# A minibinder against bacterial BioC

The target was BioC, a bacterial biotin synthesis protein, possibly represented here by a single domain.

Target sequence: MKQYFIEQRHLPSLTLFFAGWGMDERPFLHYHPADRDLLVCYDYRSLDFDFSLPEGYEDIRVVGWSMGVWAASQVLDRSCLPITESVAVNGTMTPVDDSRGIPNAIYEGTLKGLNDVTLRKFFRRMCGSAVLLEDFLTRSPGRSTDEVKEELLLIAKQAECLAPARFCWSKAVIGKGDLIFVPACQRKAWSELRVPAEEEDMAHYSDVFLQDIVCR

Starting binder, 70 residues: GRVDRFFAMMSREQLEELAEIFRSIGGDITRRDFISIYIQYASSNLPFDDFDDDDDFEEEIEEYVEDYFR

Computed backbone of the complex, before any changes:
């Protein structure tokens, strides 16, 4: 994966933010925590992770969004990092699953049909409205459709081959308007893991919510 | 409306696939969950070119479903 410091002031606390599929650092460059450094992770064509970057912090908040929930759980499982809080937002640890993630038929349909047009339609569903999509596009990722299609394929292949992680999330946040990770599937996944879940009135992507939880 | 057009475009196999998704999730599906699953399935599996040009599609689905759930 890619790891990018949005804030690197050598503060004692870190937010380690695992972003969603198709992202880079650009949607998050305006996130400026007052009292924490901020490291954004993305591009899950590989789960290789440089542990030297989060090393030396006294406490780490982990935030996973969407596919970042799965990616974080896989790379941070059994890690020695001083994680004091972990929040999963609009995602599960089983990203391709008929009842606890994105159903197989939906995932395969999205993958097979992916092109410039359908990717923009995906971002519209992700944002929840045309107005919110226009705002997102002012900070749109700089990754090509071919690259993000490869990422979507490799997420599925890795999720099929890897054992389920045992990473312990402190809580989950479920967007009531999530058109990507169905709220019912999120509720089922987190209730079975006995992780406390909260529901918020937001779409799959909420800049306001993510900025708040990341920068807190 | 578009909901009726989507239904008319689904093959028997697609209808069974959609039904299997609902069955796998189980009995605690809310009306919002139904709308979300329906929109996702249609968006991913139907040849629908005008989907992103219509900001009211989610509302149209909600109105359609409202007629079935009181």

The target's site comprised a helical surface around Ile106, a basic stretch of Lys121, Arg124 and Arg125, and a loop and helix running from Leu179 to Lys188. All structures and binding effects came from computation, not experiment. Each round made swaps in the template, the best binder so far, and was compared with it.

## Helices 2 and 3

Round 1 changed glutamate 17 to glutamine and serine 44 to arginine, and predicted affinity fell. Glu17 had rested on the target's Ala105, while Ser44 lay against its Gly109 and hydrogen-bonded to Thr110. The variant could not be placed reliably. Arginine may have been too large for a spot so near the target's backbone.

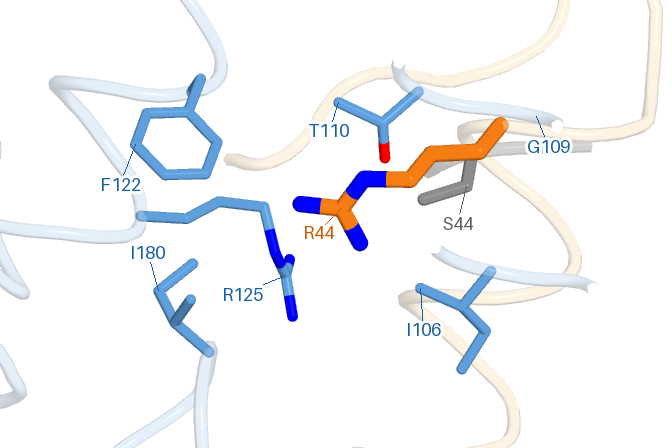
Serine 44 to arginine near the target's Gly109 and Thr110, with the old side chain gray, the new one orange and target residues blue. Only one of the repeated predictions is pictured each time, with dashes for its possible hydrogen bonds; the text follows the consensus of the predictions, so the two can differ.

In round 2, aspartate 33 to asparagine, glutamine 40 to glutamate and aspartate 55 to methionine lowered predicted affinity sharply. The aspartates had formed salt bridges with the target's Arg187 and Arg124, respectively, which neutral replacements cannot make. Gln40 had hydrogen-bonded to the backbone of the target's Leu179, amid nonpolar side chains that might tolerate a charge poorly. No dependable pose emerged.

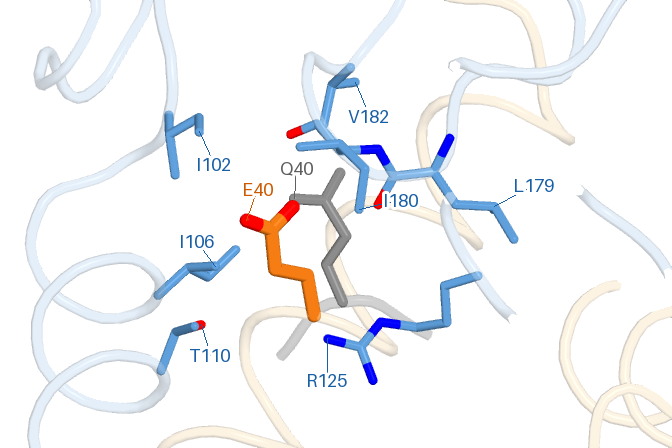
Glutamine 40 to glutamate, laid onto the earlier pose, with the target's Ile106, Leu179 and Ile180.

Round 3 took isoleucine 21 to tyrosine and phenylalanine 51 to tyrosine. The modelled interface deteriorated badly. Ile21 had nestled against the target's Pro103 and Ile106, where a ring might not fit; Phe51 had no lasting target contact. The variant's position was too uncertain to test that idea.

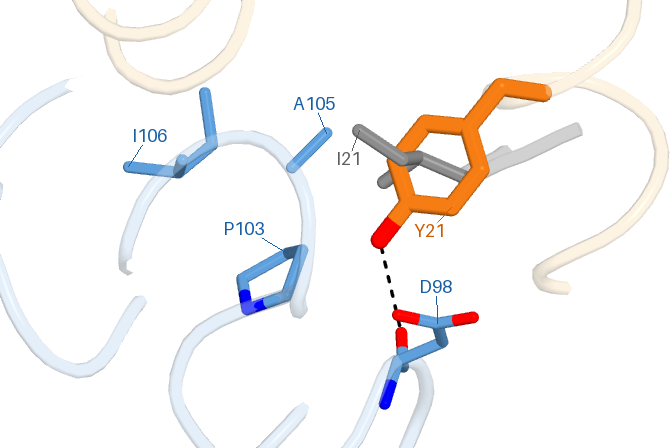
Isoleucine 21 to tyrosine beside the target's Pro103 and Ile106.

Round 4 paired serine 43 to isoleucine with serine 44 to alanine, and predicted affinity rose greatly. Ile43 lay against the target's Arg125 as serine had, but offered more hydrocarbon surface. Ala44 gave up the hydrogen bond to the target's Thr110, stayed on Gly109 and added Ile106. Closer nonpolar packing and better helix formation could both have helped. This became the template.

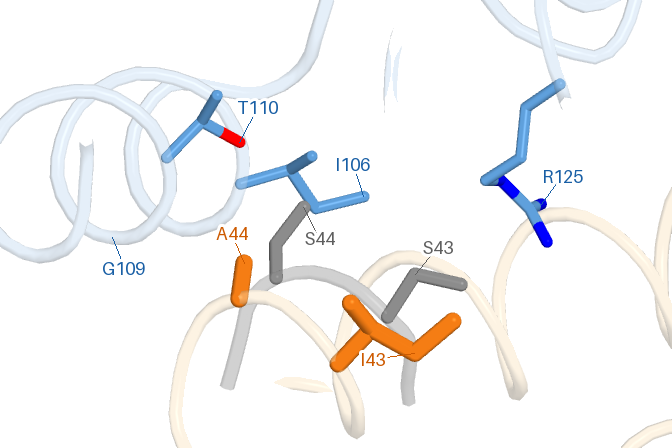
Serine 43 to isoleucine and serine 44 to alanine, with the target's Ile106, Gly109, Thr110 and Arg125.

Isoleucine 21 to alanine, glutamine 40 to valine and glutamate 62 to tyrosine, in round 5, were predicted to diminish binding severely. Ile21 had covered the target's Pro103 and Gln40 its Ile106, while Glu62 had no consistent partner. Shorter side chains may have left gaps, though the pose was unresolved.

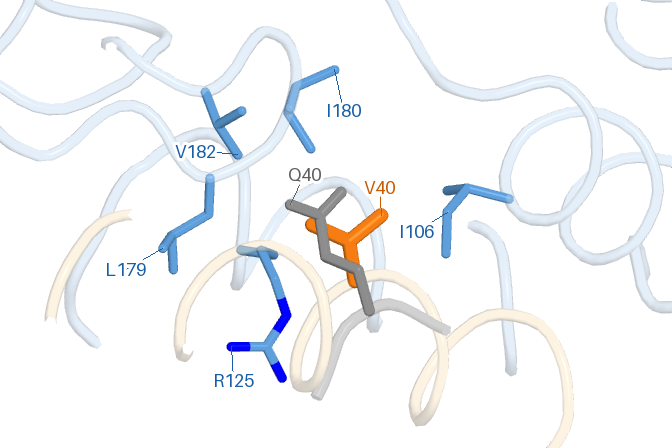
Glutamine 40 to valine near the target's Ile106 and Leu179.

## The flanks of the site

Round 6 changed isoleucine 25 to methionine, aspartate 33 to glycine and glutamate 62 to proline. Predicted affinity was much lower. Met25 preserved the contacts with the target's Ser99 and Cys185, but Gly33 surrendered the salt bridge to its Arg187 and all contact with Val182, Pro183 and Ala184. Pro62, like Glu62, had no partner and may have disrupted helix 4.

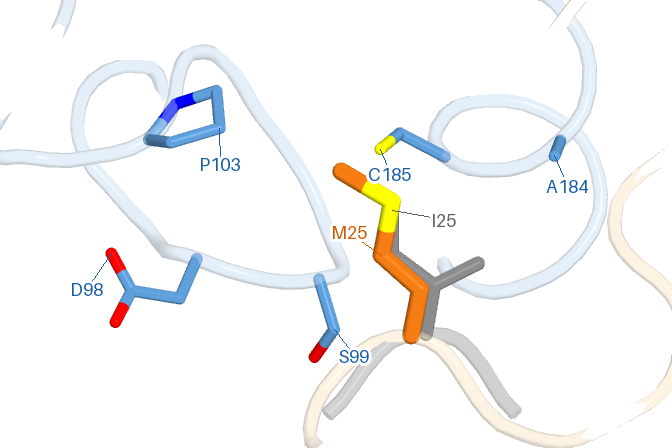
Isoleucine 25 to methionine beside the target's Ser99 and Cys185.

With serine 36 to arginine, aspartate 49 to proline and glutamate 58 to glutamine in round 7, the modelled interface deteriorated markedly. The binder shifted. Where serine had only grazed the target, Arg36 reached its Lys176 backbone and lay across Leu179 and Val182. Pro49 lost a faint contact with the target's Thr118, and neutral Gln58 lost the salt bridge to Arg125, perhaps outweighing the gains.

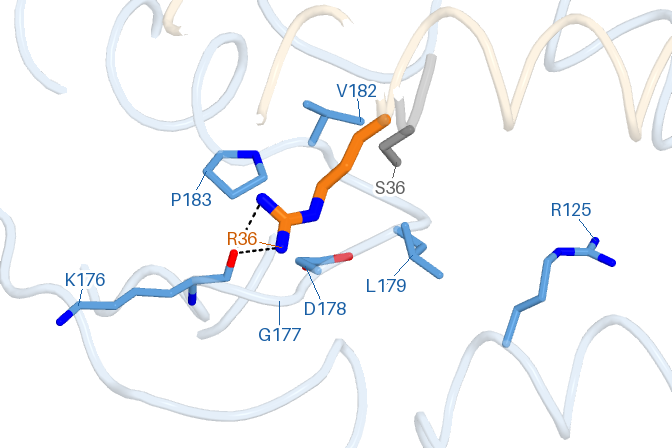
Serine 36 to arginine with the target's Lys176, Leu179 and Val182.

Round 8 tried asparagine 45 to valine and glutamate 62 to lysine, and predicted affinity fell steeply. Asn45 had hydrogen-bonded to the backbone of the target's Ala105, which valine's side chain cannot do. Lys62 found no partner, but its positive charge may have weakened attraction to the target's basic stretch.

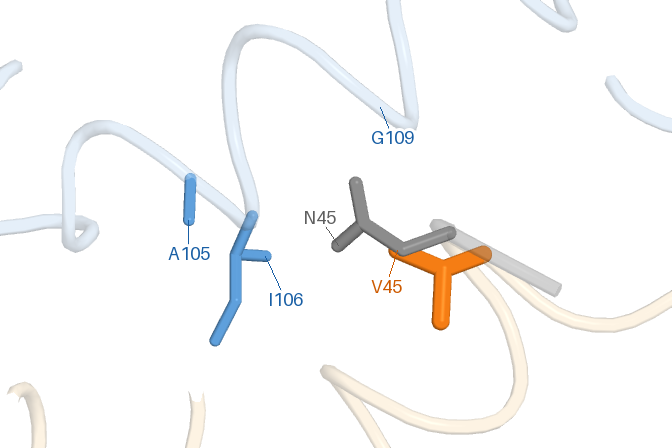
Asparagine 45 to valine near the target's Ala105.

In round 9, aspartate 33 to glutamate, isoleucine 37 to leucine and aspartate 54 to glutamate were predicted to boost binding. Glu33 kept the salt bridge to the target's Arg187 and contact with Val182 and Pro183, while leaving Ala184. Leu37 added the target's Pro103 to Val182, plausibly filling that nonpolar space better. Position 54 remained unengaged, and the binder's Asp28 gained a backbone hydrogen bond with the target's Arg187. All three swaps entered the template.

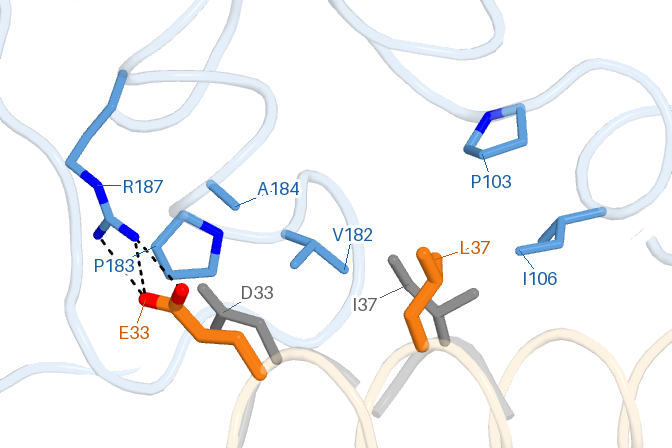
Aspartate 33 to glutamate and isoleucine 37 to leucine, with the target's Pro103, Val182, Pro183 and Arg187.

## Helix 3 and the neighboring loops

Round 10 combined phenylalanine 51 to aspartate, tyrosine 64 to phenylalanine and arginine 70 to asparagine. Predicted affinity was far lower. None of these positions held the target before or after, yet the binder's Asp49 and Glu58 lost their salt bridges to the target's Lys121 and Arg125. Phe51 may have supported the loop, but the contacts left the cause open.

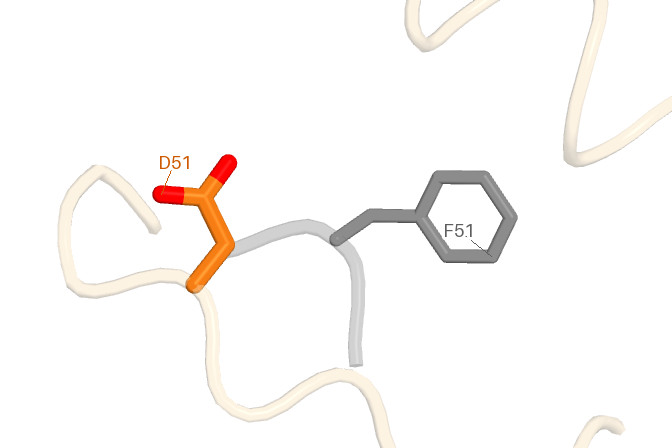
Phenylalanine 51 to aspartate, with the old binder laid onto the new pose and no target residue close enough to draw.

Isoleucine 29 to lysine, leucine 37 to tyrosine and alanine 44 to phenylalanine made up round 11, and the modelled interface deteriorated severely. The original residues had made nonpolar contacts with the target: Ile29 with Ala184, Leu37 with Pro103 and Val182, and Ala44 with Ile106 and Gly109. A charge and two rings probably suited these spaces poorly; no credible pose was found.

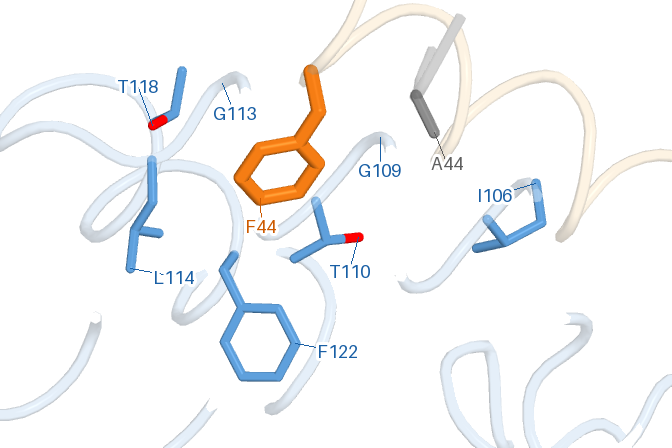
Alanine 44 to phenylalanine near the target's Ile106, Gly109 and Thr110.

Round 12 swapped isoleucine 39 to arginine and proline 47 to glycine, and predicted affinity fell a long way. Neither position engaged the target in either design. However, the binder's Gln40 and Glu58 lost polar links to the target's Arg125, and Asp52 lost its bridge to Lys121. Added positive charge or a looser loop might have been responsible.

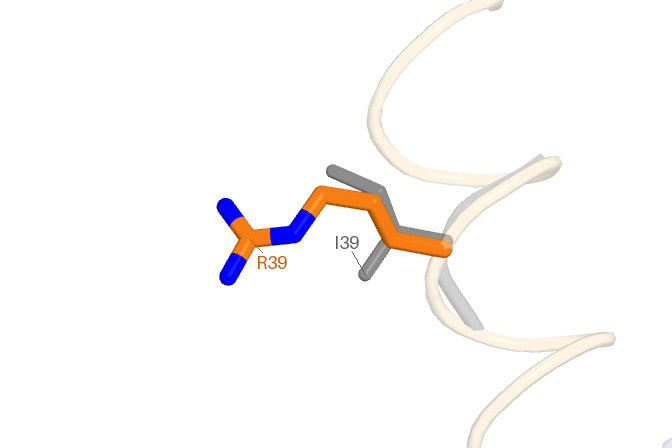
Isoleucine 39 to arginine, with no target residue close enough to draw.

Round 13 introduced tyrosine 41 to tryptophan, alanine 44 to phenylalanine and aspartate 49 to phenylalanine, which were predicted to diminish binding greatly. Phe44 reached along the target from Gly109 to Phe122, but the binder moved. Trp41 only brushed the target's Ala105 and Ile106, where tyrosine had packed, and Phe49 forfeited the Lys121 salt bridge. The binder's Ile25 also left the target's Ser99 and Cys185. Extra bulk apparently bought local contact at the expense of overall fit.

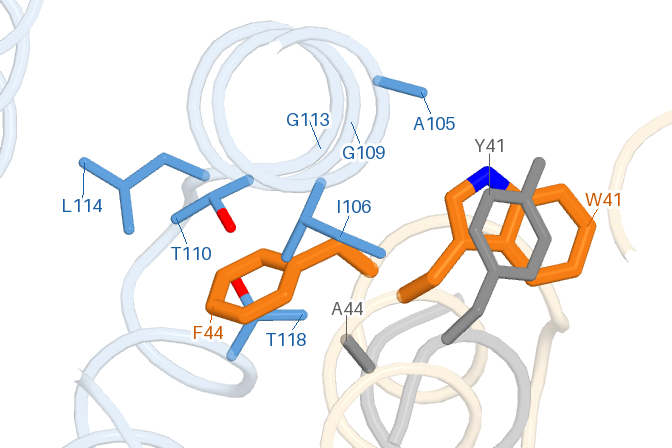
Alanine 44 to phenylalanine and tyrosine 41 to tryptophan, with the old binder laid onto the new pose, near the target's Ala105, Ile106 and Gly109.

Serine 11 to threonine accompanied asparagine 45 to valine in round 14, and predicted affinity was lower. Position 11 stayed clear of the target. Valine again removed the hydrogen bond to the target's Ala105 backbone, suggesting that this link mattered, although the swap was never tried alone.

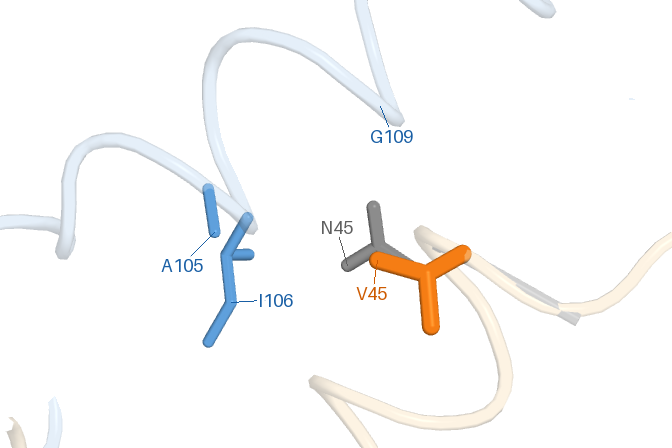
Asparagine 45 to valine beside the target's Ala105 and Ile106.

Round 15 changed aspartate 28 to serine, glutamate 33 to aspartate and phenylalanine 48 to tyrosine. The modelled interface deteriorated. Asp33 retained the bridge to the target's Arg187 and recovered Ala184. Ser28, however, lost the backbone hydrogen bond with Arg187, and Tyr48 made only glancing contact with the target's Lys121, where phenylalanine had rested. Those losses could explain the decline without implicating aspartate.

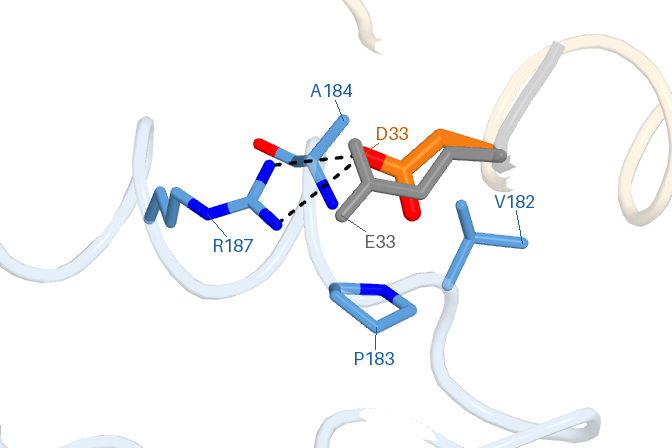
Glutamate 33 to aspartate with the target's Val182, Pro183, Ala184 and Arg187.

## The whole interface

The best design came from round 9, carrying Glu33, Leu37, Ile43, Ala44 and Glu54. Its interface was modelled with confidence, and its predicted affinity was far higher than the starting binder's.

Final sequence: GRVDRFFAMMSREQLEELAEIFRSIGGDITRREFISLYIQYAIANLPFDDFDDEDDFEEEIEEYVEDYFR

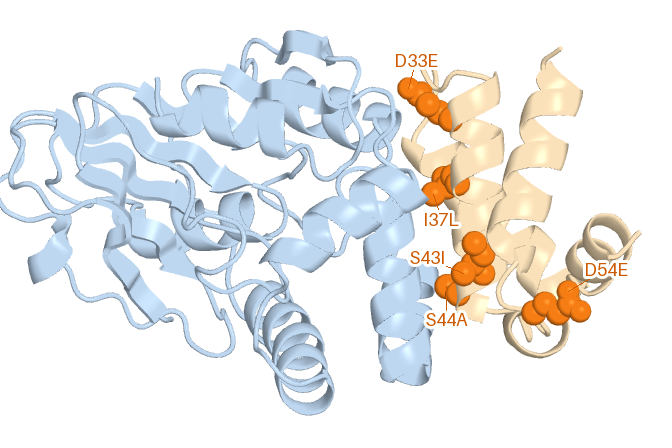
The final complex, with the target pale blue, the binder pale orange and side chains that differ from the start as orange spheres.

Because swaps came in groups, preferences at individual positions remained inferences. The predictions favored a snug nonpolar center: a small alanine at binder position 44 against the target's Ile106 and Gly109, Tyr41 over its Ala105 and Ile106, and Ile21 and Leu37 on its Pro103. Aliphatic side chains also suited binder positions 25, 29 and 43, facing the target's Cys185, Ala184 and Arg125, respectively.

Around that center, they favored hydrogen-bonding amides at binder positions 40 and 45 and an acid at 33 for the target's Arg187. In the final model, the binder's Asp49, Asp52 and Asp55 paired with the target's Lys121, Glu58 with Arg125, and Glu62 with Arg124.

The predictions argued against bulky residues at binder position 44, larger aromatic replacements at 21, 37 or 41, removal of the interface acids, and casual changes to residues such as Pro47 and Phe51, which may shape the binder without touching the target.